The target is a bacterial DUF5615 domain-containing protein.

Target sequence: MKFKLDENFGTRTQEIFRAAGHDIQTVRSQELQGCLDRNLYEVCCKEQRCLITLDLDFADVISFPPCSASGIVVIRIPRNPGFALLEQLVLQFLQLLTQMPVEKKLWIVEVGRIRIHQSEAGK

Starting nanobody, numbered sequentially: EVQLVESGGGLVQPGGSLRLSCAASGGTISTGAVGWFRQAPGKEREFVAAILVNNGLLAYADSVKGRFTISADNSKNTAYLQMNSLKPEDTAVYYCAKFNGKSSEDWGQGTLVTVSS

All structures and effects on binding described here were computed, and none was measured experimentally.

## Trial 1: A33Y, A59K, F99R

Mutating the binder with A33Y in CDR1, A59K in CDR2 and F99R in CDR3 gave a large predicted loss. In the parent, A33 rested against target Q99, A59 against target I114, and F99 only grazed target Q99. The variant could not be placed reliably. Added bulk or positive charge may have been responsible, but the three effects could not be separated.

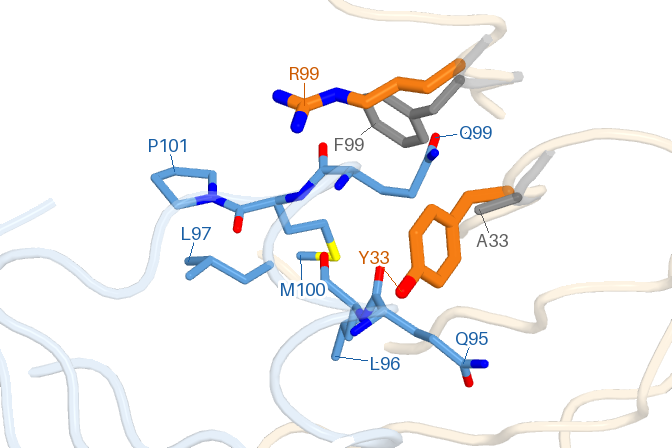
A33Y and F99R overlaid on the parent's pose near target Q95, L96, Q99 and M100, with old side chains gray, new ones orange and target residues blue. Here and below, any dashes link polar atoms that lie close in one sampled model; only those that persist from model to model count as bonds in the text.

## Trial 2: A50R

With A50R in CDR2, predicted binding was sharply reduced. The alanine had made marginal contact with target M100, and the mutant had no dependable binding mode. A long, charged arginine probably fitted poorly beside that hydrophobic side chain.

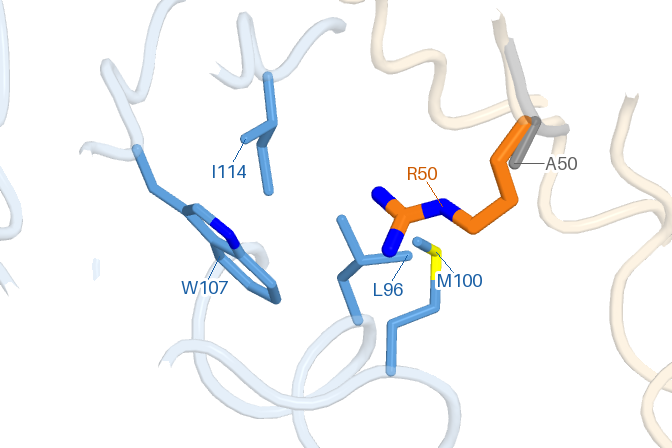
A50R overlaid on the parent's pose, with target L96, M100, W107 and I114.

## Trial 3: N55S

The CDR2 mutation N55S produced a predicted gain and was carried forward. Both asparagine and serine hydrogen-bonded to target Q95. Binder L57 now also touched Q95, while binder A59 lost contact with target I114. The shorter serine may have let the loop settle closer to the helix bearing Q95 while keeping the bond.

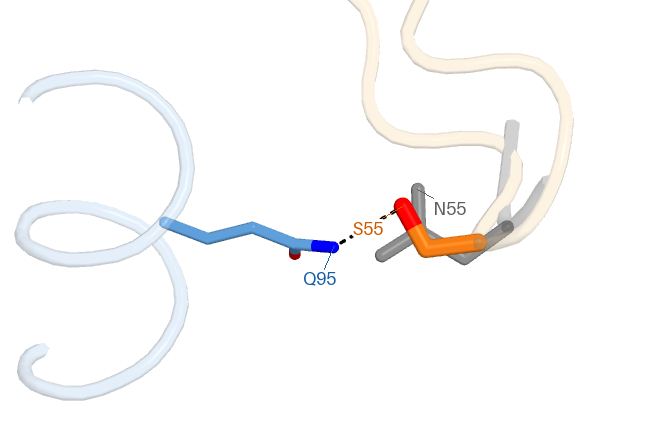
N55S beside target Q95.

## Trial 4: S103Y

S103Y in CDR3 left predicted binding essentially unchanged, so the parent stayed. Neither side chain made lasting contact with the target, and the added ring apparently found nothing to grip. Binder L57 lost its contact with target Q95 at no evident cost.

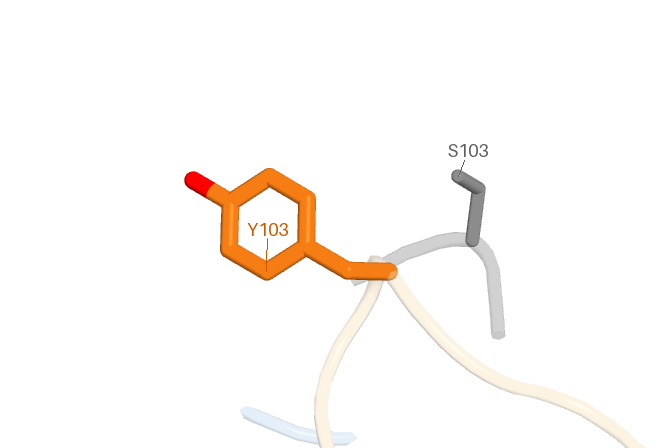
S103Y, with no target residue close enough to draw.

## Trial 5: L52H, G56D, F99S

Combining L52H and G56D in CDR2 with F99S in CDR3 caused a large predicted loss. L52 had lain against target Q95, while G56 and F99 had brushed target G112 and Q99, respectively. No reliable complex emerged. The mutations replaced two hydrophobic side chains with polar ones and put a charge where a glycine had been, and any of these could have hurt.

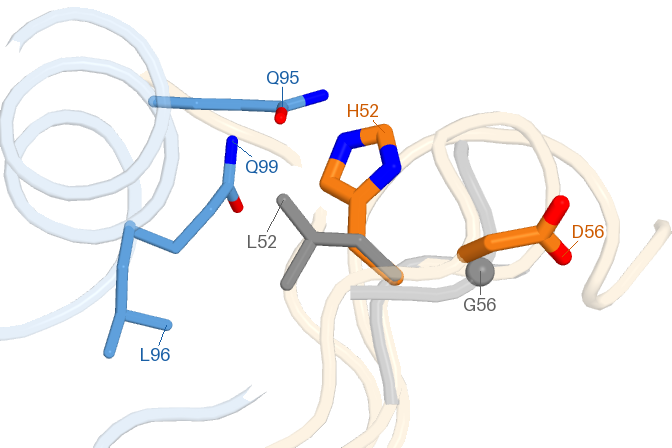
L52H and G56D overlaid on the parent's pose, with target Q95, L96 and Q99.

## Trial 6: G101S

The CDR3 mutant G101S underperformed the parent in silico. Glycine had formed a hydrogen bond through its backbone to target Q99, whereas serine held no persistent contact. Binder S55 and L57 also let go of target Q95. Glycine can adopt backbone angles that other residues disfavor, and the loop may have needed that freedom to reach Q99.

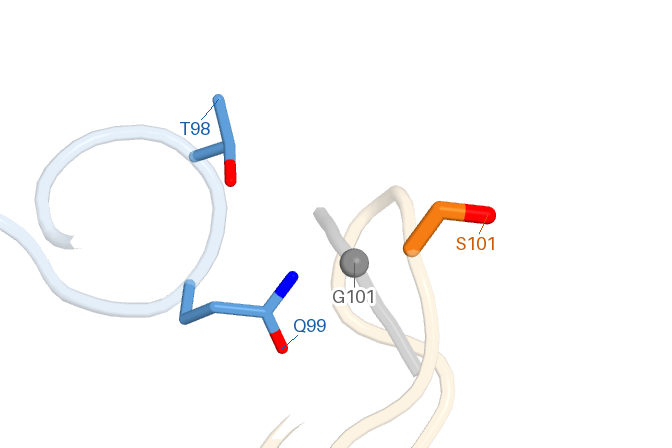
G101S near target T98 and Q99.

## Trial 7: L52I, N54S, S103Y

Together, L52I and N54S in CDR2 and S103Y in CDR3 improved predicted binding, and this variant became the parent. Leucine 52 had contacted target Q95, and isoleucine reached both Q95 and L96. Position 54 went from no stable contact to a light touch on Q95, while Y103 remained unengaged. Elsewhere, binder L57 met target R113, and binder K102 gained packing against target L97 and a backbone hydrogen bond with target T98.

Added hydrophobic contact with L96 was a plausible contributor, and S103Y alone had been neutral. Still, no single mutation could be credited.

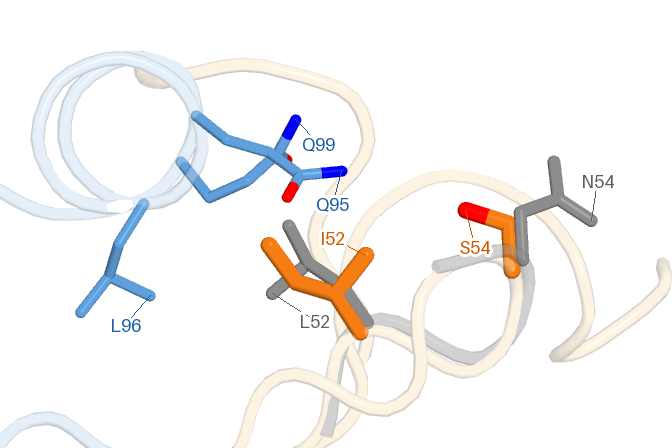
L52I and N54S, with target Q95, L96 and Q99.

## Trial 8: I52L, L57F, F99Y

Predicted binding was greatly reduced by I52L and L57F in CDR2 plus F99Y in CDR3. The parent's I52 had covered target Q95 and L96, L57 had nestled among target Q92, G112, R113 and I114, and F99 had skimmed target Q99. The variant's placement was uncertain. Earlier parents had accommodated leucine at 52, so suspicion fell more on the bulky ring at 57 or the extra hydroxyl at 99.

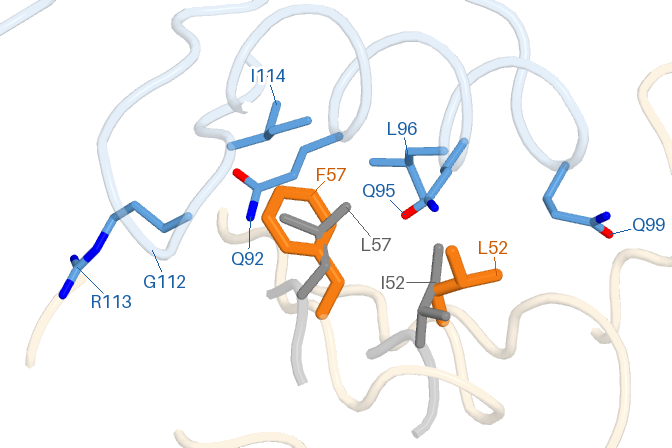
L57F and I52L, with target Q92, Q95, L96, Q99 and G112 to I114.

## Trial 9: F99I

F99I alone, in CDR3, brought a large predicted loss. The phenylalanine had scarcely touched target Q99, yet the isoleucine variant yielded no trustworthy pose. That slight contact did not explain the result. The ring may have supported the shape of CDR3, which would also fit the losses in the combinations containing arginine, serine or tyrosine here.

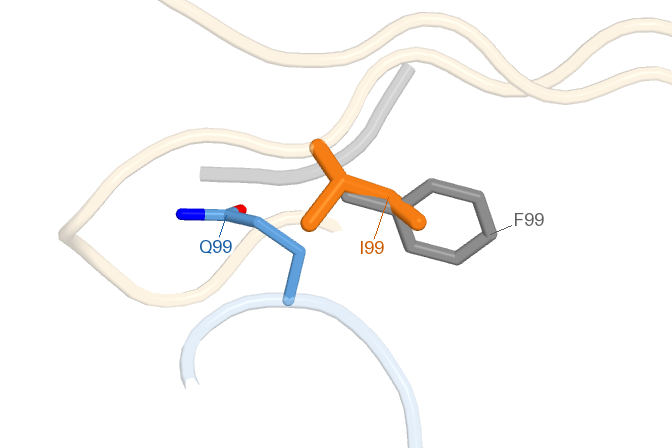
F99I overlaid on the parent's pose, beside target Q99.

## Trial 10: T28S

For T28S in CDR1, predicted binding was about the same, and the mutation was not kept. Neither residue engaged the target consistently, so removing a methyl group probably mattered little. The backbone hydrogen bond between binder K102 and target T98 disappeared without a clear penalty.

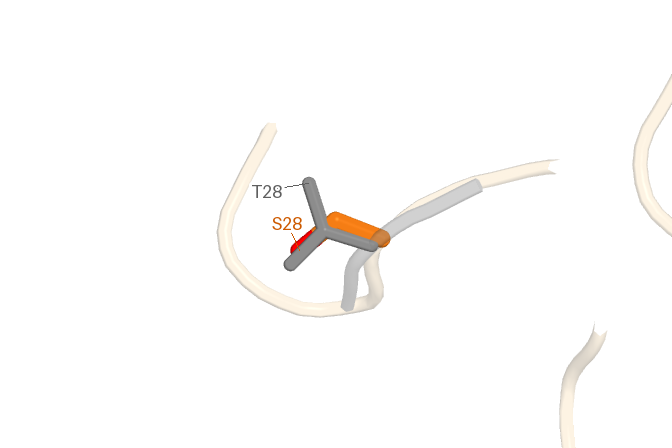
T28S, with no target residue within drawing range.

## Trial 11: I52V, L58I, G101S

A variant carrying I52V and L58I in CDR2 and G101S in CDR3 underperformed in silico by a wide margin. The shorter V52 kept target Q95 but lost L96. L58 had paired its backbone with target G112 and I114, whereas I58 bonded only to I114. S101 gave up glycine's hydrogen bond to target Q99 and merely grazed T98 and Q99. Binder K102 also lost target L97.

A new backbone hydrogen bond from binder A33 to target Q99 and contact between binder A59 and target I114 did not compensate. G101S had already been unfavorable alone, and the other mutations may have deepened the loss.

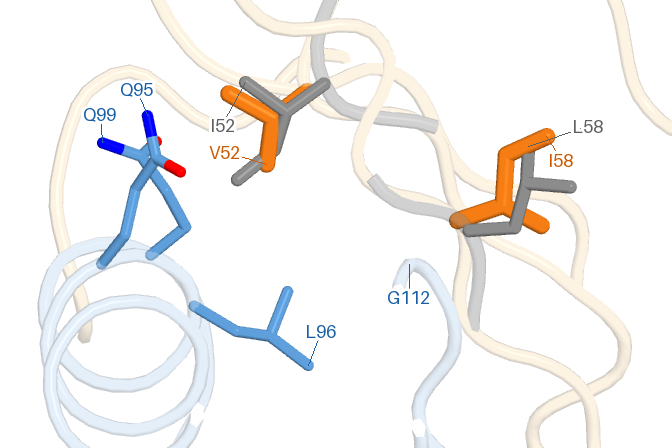
L58I and I52V, with target Q95, L96, Q99 and G112.

## Trial 12: E105Q

E105Q in CDR3 outperformed the parent in silico and was carried forward. Neither glutamate nor glutamine had sustained contact with the target. However, binder F99 now packed against target Q99, and binder K102 gained target M100 and P101. The effect therefore seemed indirect: removing the negative charge may have freed K102 or shifted CDR3 toward the end of the target helix.

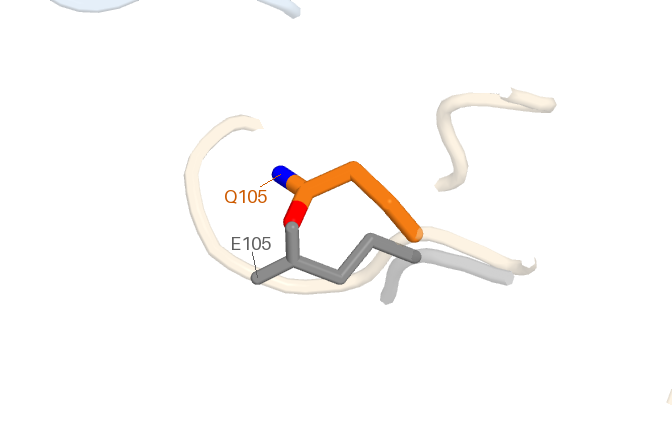
E105Q, with no target residue near enough to show.

## Trial 13: G32N

Introducing G32N into CDR1 had no clear effect on predicted binding, and the parent was retained. Glycine had only brushed target Q99, while asparagine lay against it and formed a hydrogen bond. The backbone of binder A33 also bonded to Q99, but that of binder G101 no longer did. The glutamine appeared to have traded partners without a net benefit.

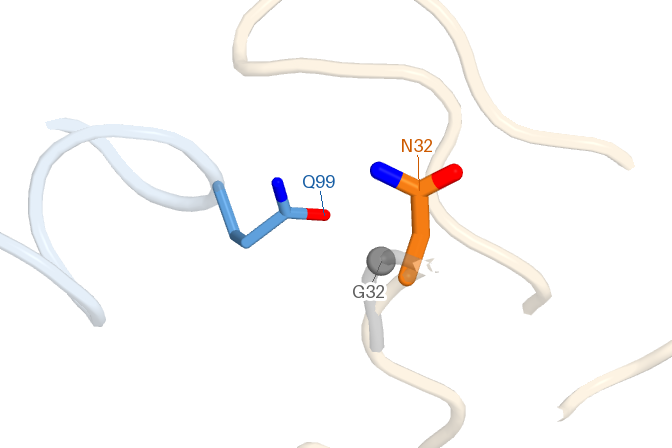
G32N beside target Q99.

## Trial 14: L57I

With L57I in CDR2, predicted binding was effectively unchanged, so leucine stayed. It had contacted target Q92, G112 and I114, whereas isoleucine touched Q92 and Q95. Binder L58 lost its backbone bond to target G112. An aliphatic side chain of equal size apparently served as well, despite leaning toward the helix.

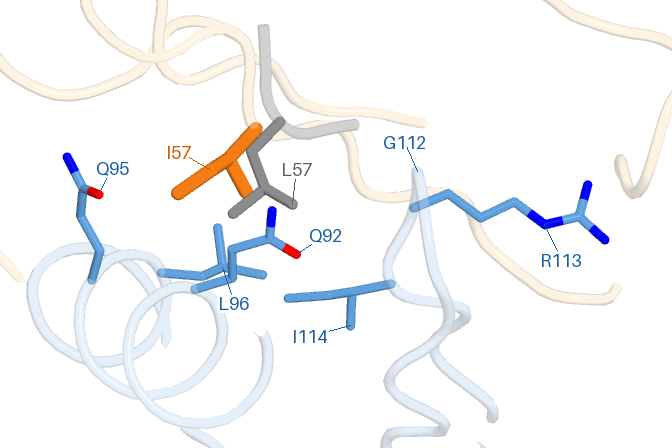
L57I, with target Q92, Q95, L96 and G112 to I114.

## Trial 15: L57S

L57S, at the same CDR2 position, resulted in a large predicted loss. Leucine had bridged target Q92, G112 and I114, and with serine no convincing complex was found. Given that isoleucine was tolerated, serine was probably too small and polar to fill the space between the target's helix and strand.

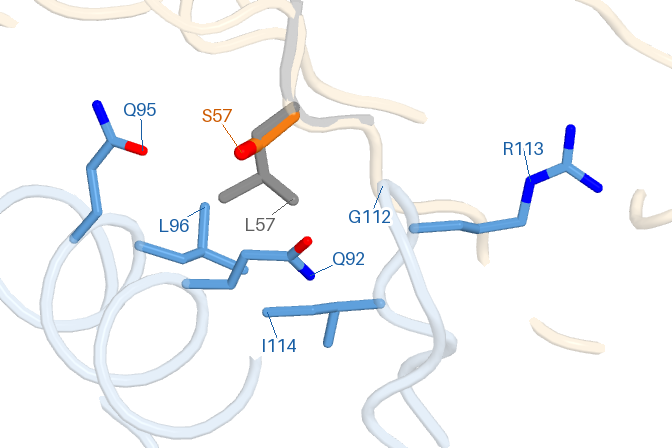
L57S overlaid on the parent's pose, with target Q92, Q95, L96 and G112 to I114.

## Trial 16: I52E

The CDR2 mutation I52E strongly reduced predicted binding. Isoleucine had sat against target Q95 and L96, and the glutamate variant lacked a well-defined pose. Burying a carboxylate beside L96 would likely cost hydration with no positive partner in return.

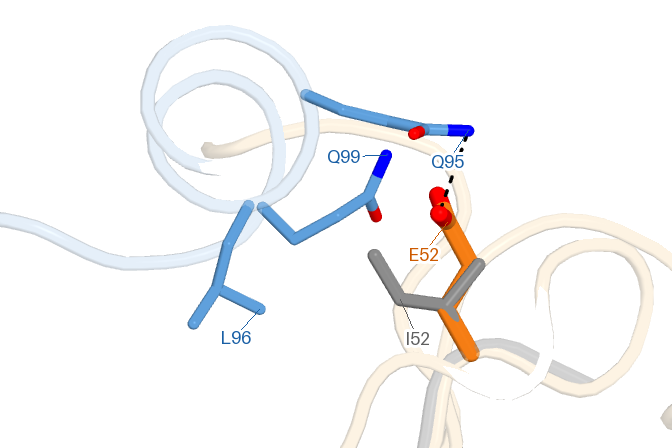
I52E overlaid on the parent's pose, with target Q95, L96 and Q99.

## Trial 17: L58D, A59Y, K102L

L58D and A59Y in CDR2, with K102L in CDR3, led to a large predicted loss. In the parent, L58 had paired its backbone with target G112 and I114, and A59 had touched target L96. K102 had stretched along target L97, Q99, M100 and P101 and bonded to the T98 backbone. The variant could not be positioned with confidence. Aspartate favors strands poorly, tyrosine may have crowded L96, and leucine lacks lysine's reach, but none was tested alone.

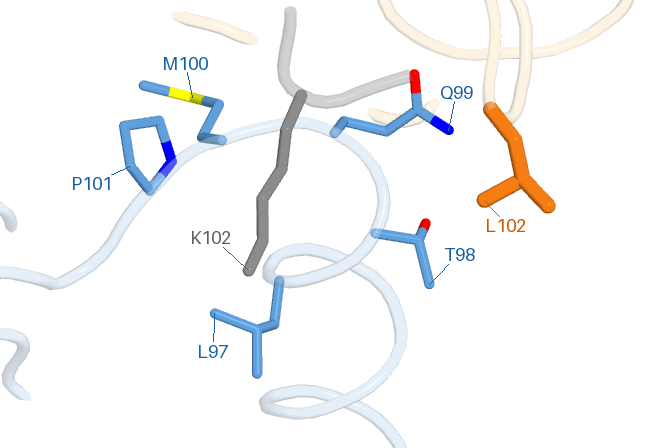
K102L overlaid on the parent's pose, with target L97 to P101.

## What the predictions favor

The best design came from trial 12 and carried L52I, N54S, N55S, S103Y and E105Q. It far outperformed the starting nanobody in silico, with a confidently modelled interface.

Final sequence: EVQLVESGGGLVQPGGSLRLSCAASGGTISTGAVGWFRQAPGKEREFVAAIIVSSGLLAYADSVKGRFTISADNSKNTAYLQMNSLKPEDTAVYYCAKFNGKYSQDWGQGTLVTVSS

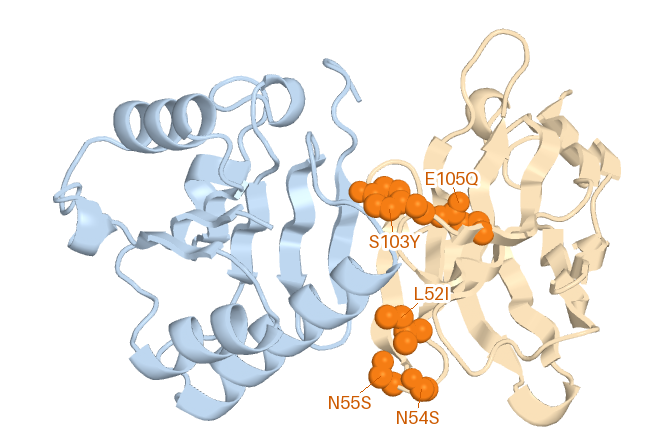
The final complex, with the target pale blue, the binder pale orange and side chains that differ from the start as orange spheres.

The predictions favor a binder that pairs with the target's strand and packs against its neighboring helix. Binder L58, Y60 and D62 supplied backbone hydrogen bonds to target G112, I114 and I116. Binder D62 also formed a salt bridge with target R115, and binder F47 covered target M100 and I116. The framework positions F47, Y60 and D62 were never varied, so their importance is inferred from contacts.

Along the helix, the favored binder residues are aliphatic at 52 and 57: isoleucine at 52 against target Q95 and L96, and leucine or isoleucine at 57 against target Q92. Serine suits 55 as a small hydrogen-bonding partner for target Q95. In CDR3, the predictions favor phenylalanine at 99, glycine at 101 and neutral glutamine at 105, with K102 lying across the end of the target helix.

The clearest things to avoid in the binder are charge at 50 or 52, a small polar residue at 57, and replacing F99 or G101. Bulky residues at 33 and 59 appeared only in combinations with large predicted losses, so the case for keeping alanine there is less certain.